# Fitting a nanobody to a toxin-antitoxin repressor

The target, a cytotoxic translational repressor of a toxin-antitoxin stability system, poses a problem of mixed chemistry. Its site spans helices and strands where hydrocarbon side chains lie among amides and charges. A binder must cover the greasy parts without stranding polar groups that would otherwise pair with water.

Target sequence: MYQVRYSKKAQKQIKKLDKSVQRFLFSWIDKHIDGSDNPRQFGKGLTGNHAREWRYRIGDYRLICDIEDDKLIILALEFGHRRDIYK

Starting nanobody sequence: DVQLQASGGGSVQAGGSLRLSCVASQNISSFTSVGWYRQVPGSQRERVALIVLEFPLYAGSVEGRFTISRDNAKNSIYLQMNNLKPEDSAVYYCRAIDSSQYWGQGTQVTVSS

Folding the sequences together gives this model.
Amino acid sequence: MYQVRYSKKAQKQIKKLDKSVQRFLFSWIDKHIDGSDNPRQFGKGLTGNHAREWRYRIGDYRLICDIEDDKLIILALEFGHRRDIYK
Amino acid sequence: DVQLQASGGGSVQAGGSLRLSCVASQNISSFTSVGWYRQVPGSQRERVALIVLEFPLYAGSVEGRFTISRDNAKNSIYLQMNNLKPEDSAVYYCRAIDSSQYWGQGTQVTVSS
Repeated sequence: MYQVRYSKKAQKQIKKLDKSVQRFLFSWIDKHIDGSDNPRQFGKGLTGNHAREWRYRIGDYRLICDIEDDKLIILALEFGHRRDIYK
Repeated sequence: DVQLQASGGGSVQAGGSLRLSCVASQNISSFTSVGWYRQVPGSQRERVALIVLEFPLYAGSVEGRFTISRDNAKNSIYLQMNNLKPEDSAVYYCRAIDSSQYWGQGTQVTVSS
């Protein structure tokens, strides 16, 4: 099963958000992707220079990940409001 | 390489309490996720409790009864299990994540009715 890990950038972005948003994010990750056998069941692949990155929609927020199939790791790279991330 | 040593399992009657401990071989302050999982024979390992960036999350079946904590000064992760039920009987495993993931060996918890 895949397990979620957080980059330093993602950690910094998440810690700046209100605690209610952090609870929403972590509850969504816990329910839908952490411990999953199919991390691509939700979200969408990106294109262009970000073609190996995967994006999840979590309300008005976006989580950008690198899915490392060989390690069964979903690496959270960035998290932010949809207006601020990969427009 | 990080090694995790889990302990504190045992036998207890329903309604009882146990406290599991997991000691890491090195500093755990850098781990972004630490947690406890459990497994019964013939089933997949299931998440019990997790701390992600200091935010605790619990499986619905244990919420209100179990409390996860970490003590970075002692390089330790704890699971306080109260009001234990026979359904809580399993081998419990601790896990920690930084750039890699690490698992402890299991500790058996047996709850008799």

Numbering runs sequentially along each chain, without an antibody scheme, and the CDRs are the nanobody's binding loops. All structures and binding outcomes here come from computation, and none has been measured.

## Design 1: S100A

Problem: The binder's Ser100, in CDR3, only grazes target Arg5. Is predicted binding lower or higher after S100A?

Solution: Neither; it is essentially the same, so the starting sequence remains the best design so far. Alanine also just brushes Arg5, suggesting that the serine hydroxyl contributes little.

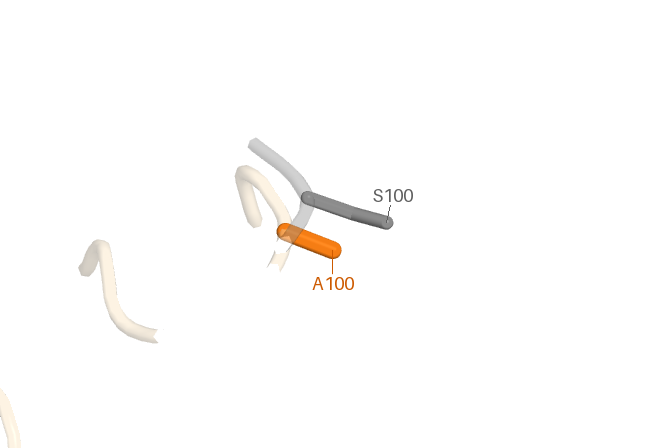
S100A is shown with the old side chain gray and the new one orange; target residues, blue in these close-ups, are too distant to be drawn here. Each close-up shows one of several predicted models, with close polar atoms joined by dashes; a bond that most other predictions lack is treated as absent in the text.

## Design 2: L50F, L53P and S99T

Problem: In CDR2, Leu50 has no steady partner, while Leu53 rests against target Gln11, Ile14 and Phe26. In CDR3, the backbone of Ser99 hydrogen-bonds to target Arg5. True or false: relative to the best design so far, L50F, L53P and S99T would favor predicted binding.

Solution: False; they disfavor it and are dropped. The model finds no reliable placement for the binder. Proline may distort CDR2, but no single mutation can be blamed.

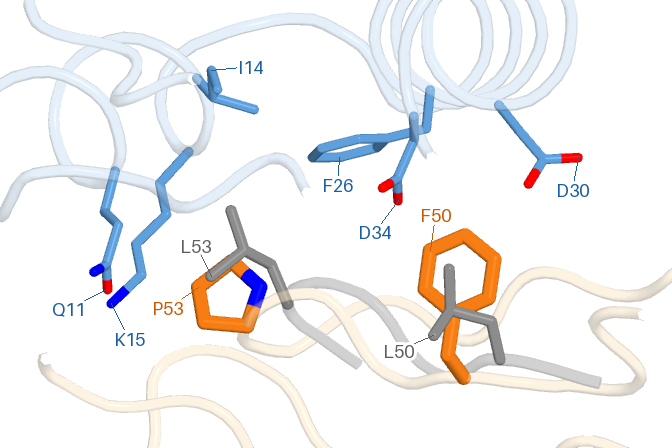
L53P and L50F are shown with target Gln11, Ile14, Phe26, Asp30 and Asp34.

## Design 3: L53Q

Problem: Leu53 lies against target Gln11, Ile14 and Phe26. If you tried L53Q alone, what would you anticipate for modelled binding?

Solution: A decline, so leucine stays. The binder's position becomes uncertain. Glutamine is similar in size, but its amide probably gives up water without finding good partners on this greasy patch.

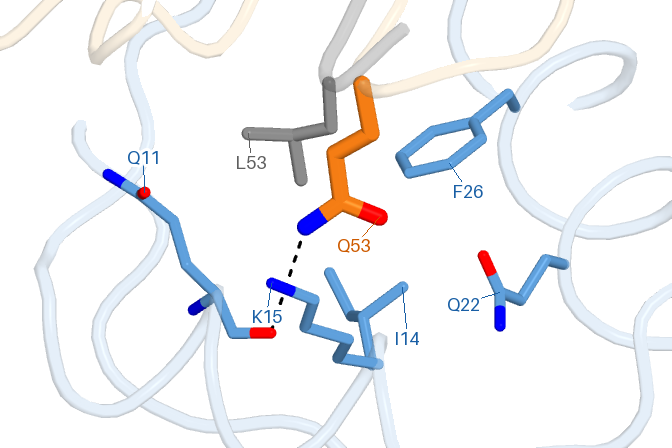
L53Q is shown with target Gln11, Ile14 and Phe26.

## Design 4: Q101D

Problem: Gln101, in CDR3, hydrogen-bonds to target Gln3. Rate Q101D as a modification to predicted binding.

Solution: Beneficial, most likely, and this becomes the best design so far. Aspartate gives up the hydrogen bond and only skims target Arg5. The contacts hardly explain the gain, though opposite charges can attract without close packing.

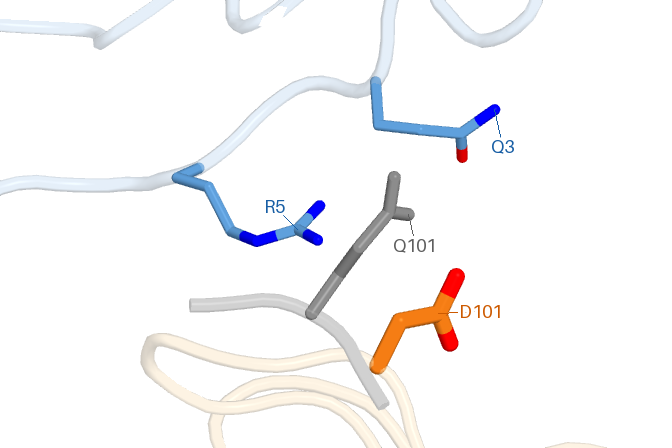
Q101D is shown with target Gln3 and Arg5.

## Design 5: T32P, L53G and F55W

Problem: Thr32, in CDR1, touches target Gln11. In CDR2, Leu53 now meets target Gln11 and Phe26, and Phe55 meets Arg23 and Phe26. Would you expect T32P, L53G and F55W to loosen the binder's hold?

Solution: Yes, the predicted hold loosens, and the set is discarded. The binder shifts: Pro32 meets target Tyr6, Gln11 and Phe26, while Trp55 lies against Lys19, Gln22 and Arg23. Gly53 scarcely reaches Phe26, and binder Val52 and Leu57 lose their contacts with Tyr6 and Phe26, respectively.

New contacts elsewhere, including a backbone hydrogen bond from binder Asp98 to target Tyr6, apparently cannot repay the uncovering of Phe26. The mutations' separate shares are unknown.

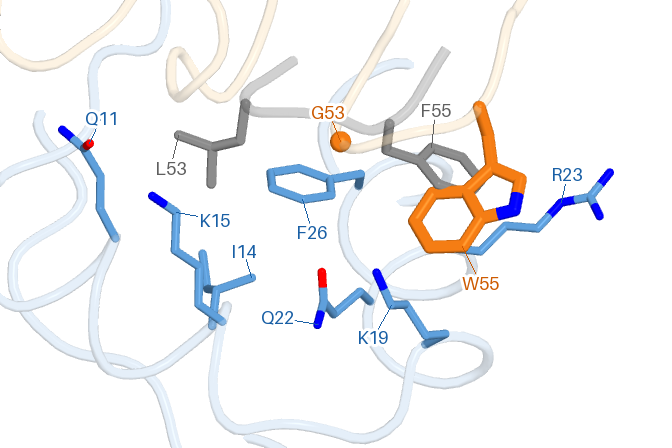
F55W and L53G are shown with target Gln11, Lys19, Gln22, Arg23 and Phe26.

## Design 6: F55D

Problem: The ring of Phe55 sits against target Arg23 and Phe26. Is computed binding lower or higher after F55D?

Solution: Much lower, so phenylalanine stays. No dependable arrangement of the complex emerges. Although aspartate could in principle pair with arginine, this spot probably needs a broad nonpolar face to cover Phe26 and the hydrocarbon stem of Arg23.

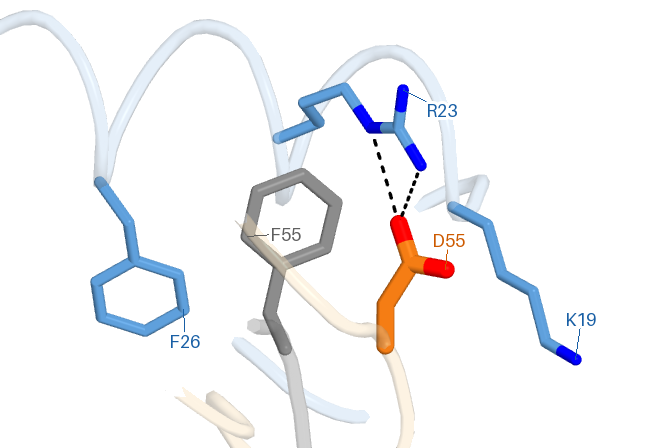
F55D is shown with target Lys19, Arg23 and Phe26.

## Design 7: L53H, I97E and S99D

Problem: Leu53 contacts target Gln11 and Phe26. In CDR3, Ile97 leans on target Arg5, which Ser99 now touches only lightly. True or false: L53H, I97E and S99D would favor predicted binding.

Solution: False; they strongly disfavor it, and none is kept. The model cannot place the binder with confidence. Losing two hydrophobic side chains may outweigh any attraction to Arg5, but this design cannot separate the effects.

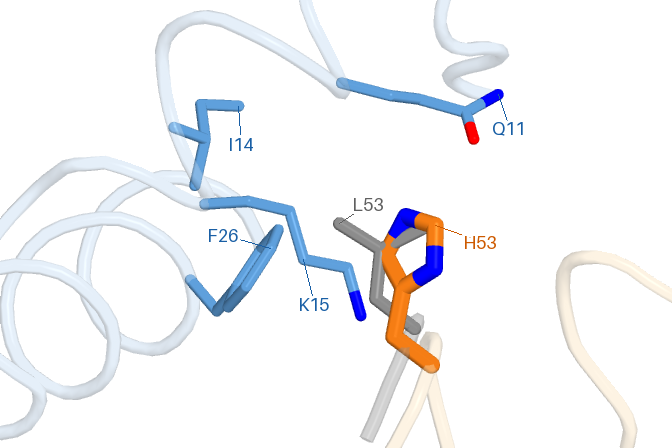
L53H is shown with target Gln11, Ile14, Lys15 and Phe26.

## Design 8: L53Y

Problem: Leu53 still lies against target Gln11 and Phe26. If you tried L53Y, what predicted outcome would you anticipate?

Solution: A decline, and leucine is retained. With no trustworthy complex to inspect, the cause is uncertain: the ring may be too bulky, or its hydroxyl may lack room or a partner.

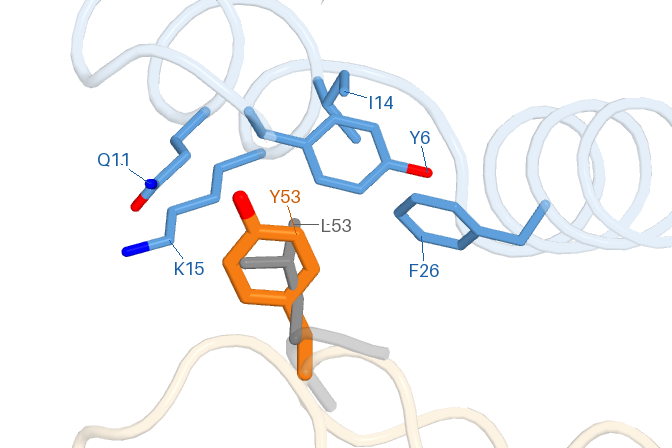
L53Y is shown with target Tyr6, Gln11, Ile14 and Phe26.

## Design 9: L53F

Problem: Starting again from Leu53 and its contacts with target Gln11 and Phe26, rate L53F for modelled binding.

Solution: Beneficial, most likely, and it joins Q101D in the best design so far. Phe53 keeps both contacts and reaches target Ile14 and Lys15, while binder Glu54 settles against target Lys19. A nonpolar ring seems to fill the space better than leucine, which points to the hydroxyl as tyrosine's problem.

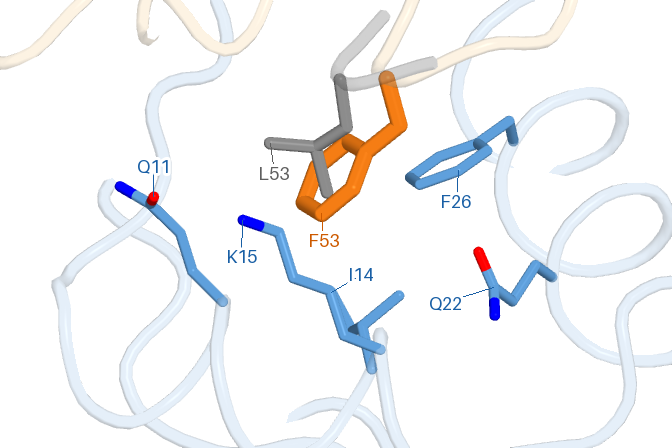
L53F is shown with target Gln11, Ile14, Lys15 and Phe26.

## Design 10: R95Q

Problem: Arg95, in CDR3, hydrogen-bonds to target Gln3. Would you expect R95Q to loosen the hold?

Solution: No, the predicted hold is about the same, and the mutation is not adopted. Gln95 makes only glancing contact with target Gln3 and Arg5, while Arg47 in the binder's framework gains a salt bridge to target Asp34. Either the lost hydrogen bond matters little or the new bridge offsets it.

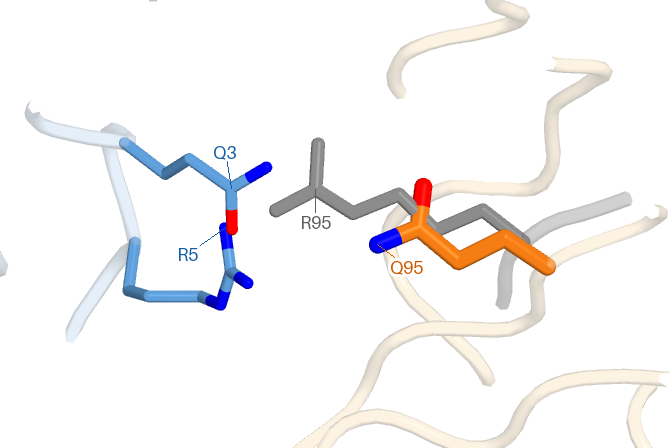
R95Q is shown with target Gln3 and Arg5.

## Design 11: T32Q, V52A and F55L

Problem: Thr32 touches target Gln11. In CDR2, Val52 meets target Tyr6 and Phe26, and Phe55 now spans Lys19, Gln22, Arg23 and Phe26. Is predicted binding lower or higher after T32Q, V52A and F55L?

Solution: Far lower, so all are dropped. The binder has no convincing placement. Shrinking two side chains around Phe26 plausibly leaves gaps, though Gln32 may also contribute.

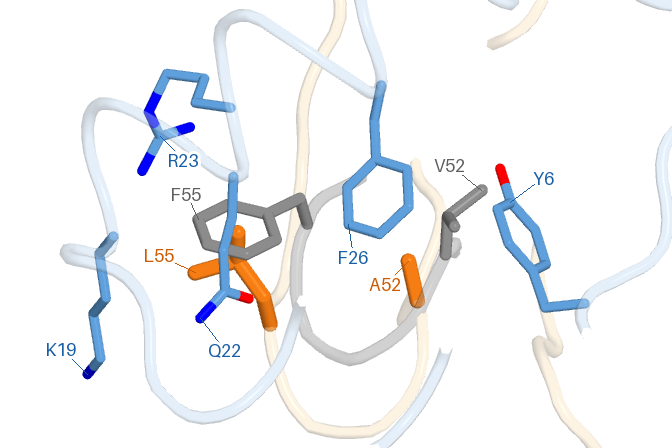
F55L and V52A are shown with target Tyr6, Gln22, Arg23 and Phe26.

## Design 12: L57V

Problem: Leu57, in CDR2, rests on target Phe26 and Asp30. True or false: L57V would favor computed binding.

Solution: False; it disfavors binding and is set aside. Val57 still touches Asp30 but no longer Phe26. Valine is hydrophobic too, so the likely shortfall is reach.

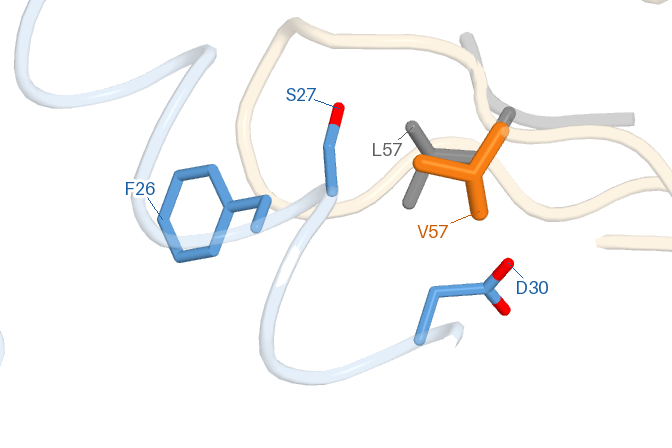
L57V is shown with target Phe26, Ser27 and Asp30.

## Design 13: L57F

Problem: Leu57 again starts against target Phe26 and Asp30. If you tried L57F, what would you anticipate for predicted binding?

Solution: An improvement, making this the best design so far. Phe57 keeps both contacts and adds target Ser27, and binder Arg47 forms a salt bridge to target Asp34. The trend from valine through leucine to phenylalanine suggests that covering more of this helix pays.

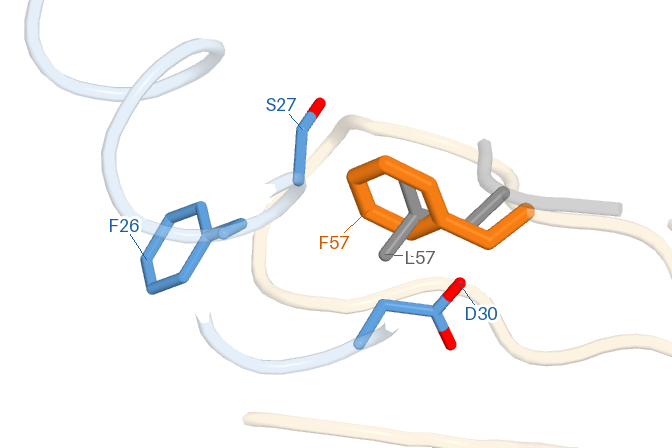
L57F is shown with target Phe26, Ser27 and Asp30.

## Design 14: S99D

Problem: In the best design so far, Ser99 hydrogen-bonds through its backbone to target Arg5. Rate S99D alone for predicted binding.

Solution: Neutral, most likely, so serine stays for now. Asp99 makes the same bond, probably because a backbone interaction depends little on the side chain.

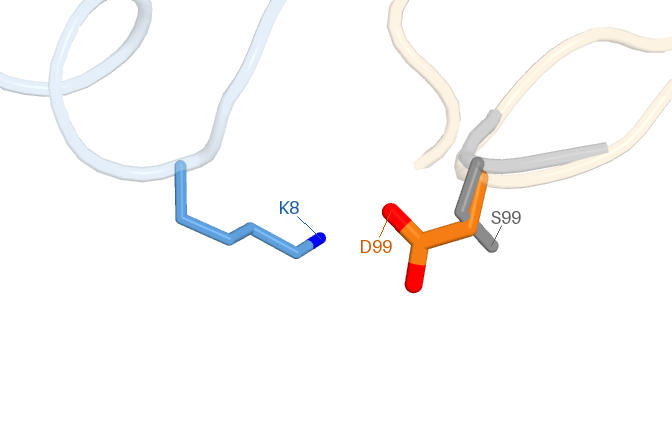
S99D is shown with target Lys8.

## Design 15: S33T, L50H and S99D

Problem: Ser33, in CDR1, has no steady target contact, Leu50 grazes target Asp34, and Ser99 has its backbone bond to target Arg5. Would you expect S33T, L50H and S99D to loosen the hold?

Solution: No, the predicted hold tightens, and all three enter the best design so far. His50 hydrogen-bonds to target Asp30, Thr33 remains without a steady partner, and Asp99 keeps the backbone bond. Binder Phe53 gains target Tyr6 and binder Ile97 gains target Gln3, while binder Asp101 loses a salt bridge it had formed with Arg5.

Since S99D alone is neutral, the histidine's bond is a plausible explanation, but neither L50H nor S33T is tested separately.

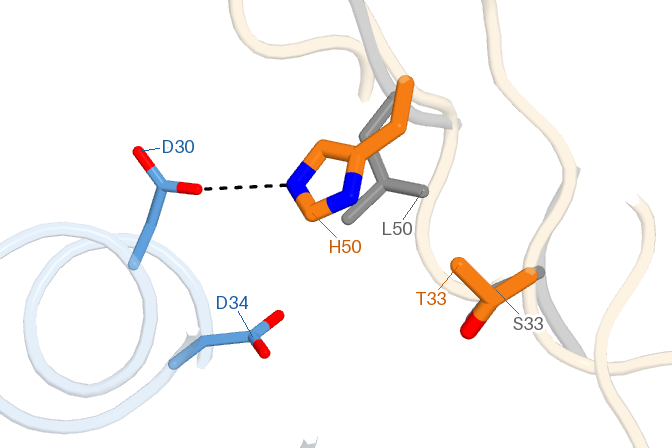
L50H and S33T are shown with target Asp30 and Asp34.

## Design 16: D101K

Problem: Asp101 now makes only light contact with target Arg5. Is modelled binding lower or higher after D101K?

Solution: Lower, so aspartate stays. Lys101 finds no lasting partner, and binder Asp99 loses its backbone bond to Arg5. Repulsion between lysine and arginine may unsettle CDR3, consistent with the earlier gain from a negative charge here.

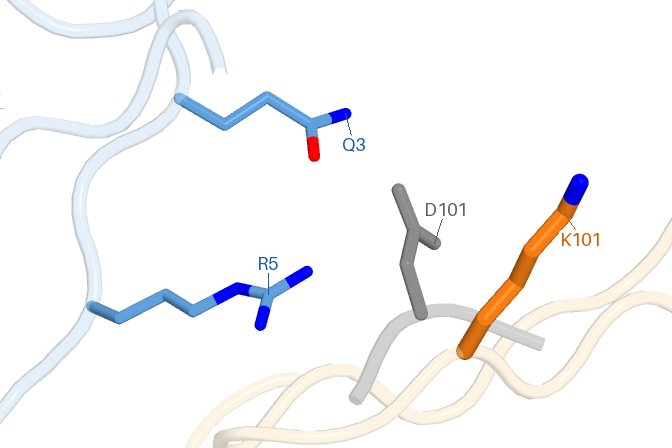
D101K is shown with target Gln3 and Arg5.

## Design 17: F53H

Problem: Phe53 nestles among target Tyr6, Gln11, Ile14, Lys15 and Phe26. True or false: F53H would favor predicted binding.

Solution: False; it strongly disfavors binding and is discarded. His53 keeps Gln11, Lys15 and Phe26 but loses Tyr6 and Ile14. Binder Thr32 and Ile97 also part from target Gln11 and Gln3, respectively. Aromaticity alone seems insufficient, as this smaller, polar ring matches the hydrophobic patch poorly.

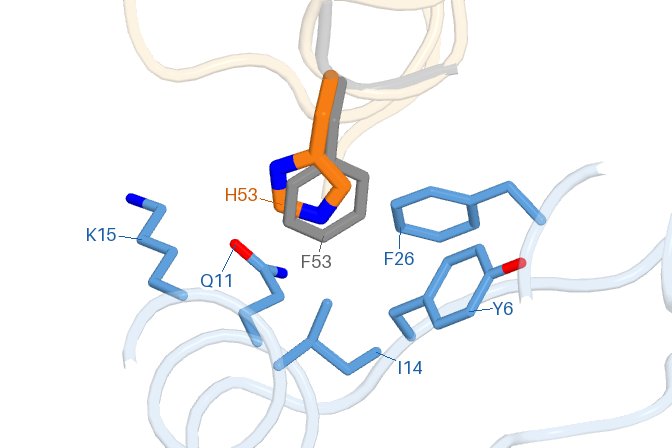
F53H is shown with target Tyr6, Gln11, Ile14, Lys15 and Phe26.

## What this target wants from a binder

The best design overall is design 15, carrying S33T, L50H, L53F, L57F, S99D and Q101D. It is predicted to bind far better than the start, with a confidently modelled interface.

Final nanobody sequence: DVQLQASGGGSVQAGGSLRLSCVASQNISSFTTVGWYRQVPGSQRERVAHIVFEFPFYAGSVEGRFTISRDNAKNSIYLQMNNLKPEDSAVYYCRAIDDSDYWGQGTQVTVSS

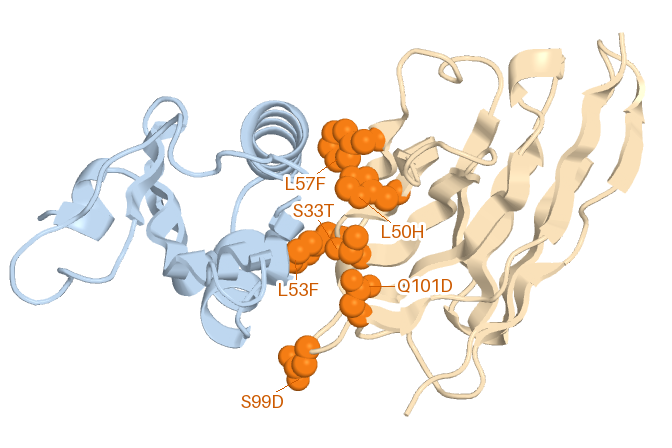
The final complex is shown with the target pale blue, the binder pale orange and the mutated side chains as orange spheres.

Above all, the predictions favor nonpolar CDR2 side chains around target Phe26, supplied by binder Val52, Phe53, Phe55 and Phe57. Phenylalanine does best among the residues tried at 53, where it also reaches target Tyr6 and Ile14. It outperforms aspartate at 55 and the smaller leucine and valine at 57.

Around this core, the favored design matches polar groups: binder Arg47 with target Asp30 and Asp34, binder His50 with Asp30, and binder Glu54 with target Lys19. Along the target's strand, binder Ile97 covers Gln3 and Arg5, the backbone at 99 bonds to Arg5, and a negative charge is preferred at 101. Positions 95, 99 and 100 tolerate the single mutations tried.

The predictions argue against polar groups at 53, even on a ring, and against aspartate at 55, a shorter side chain at 57 and a positive charge at 101.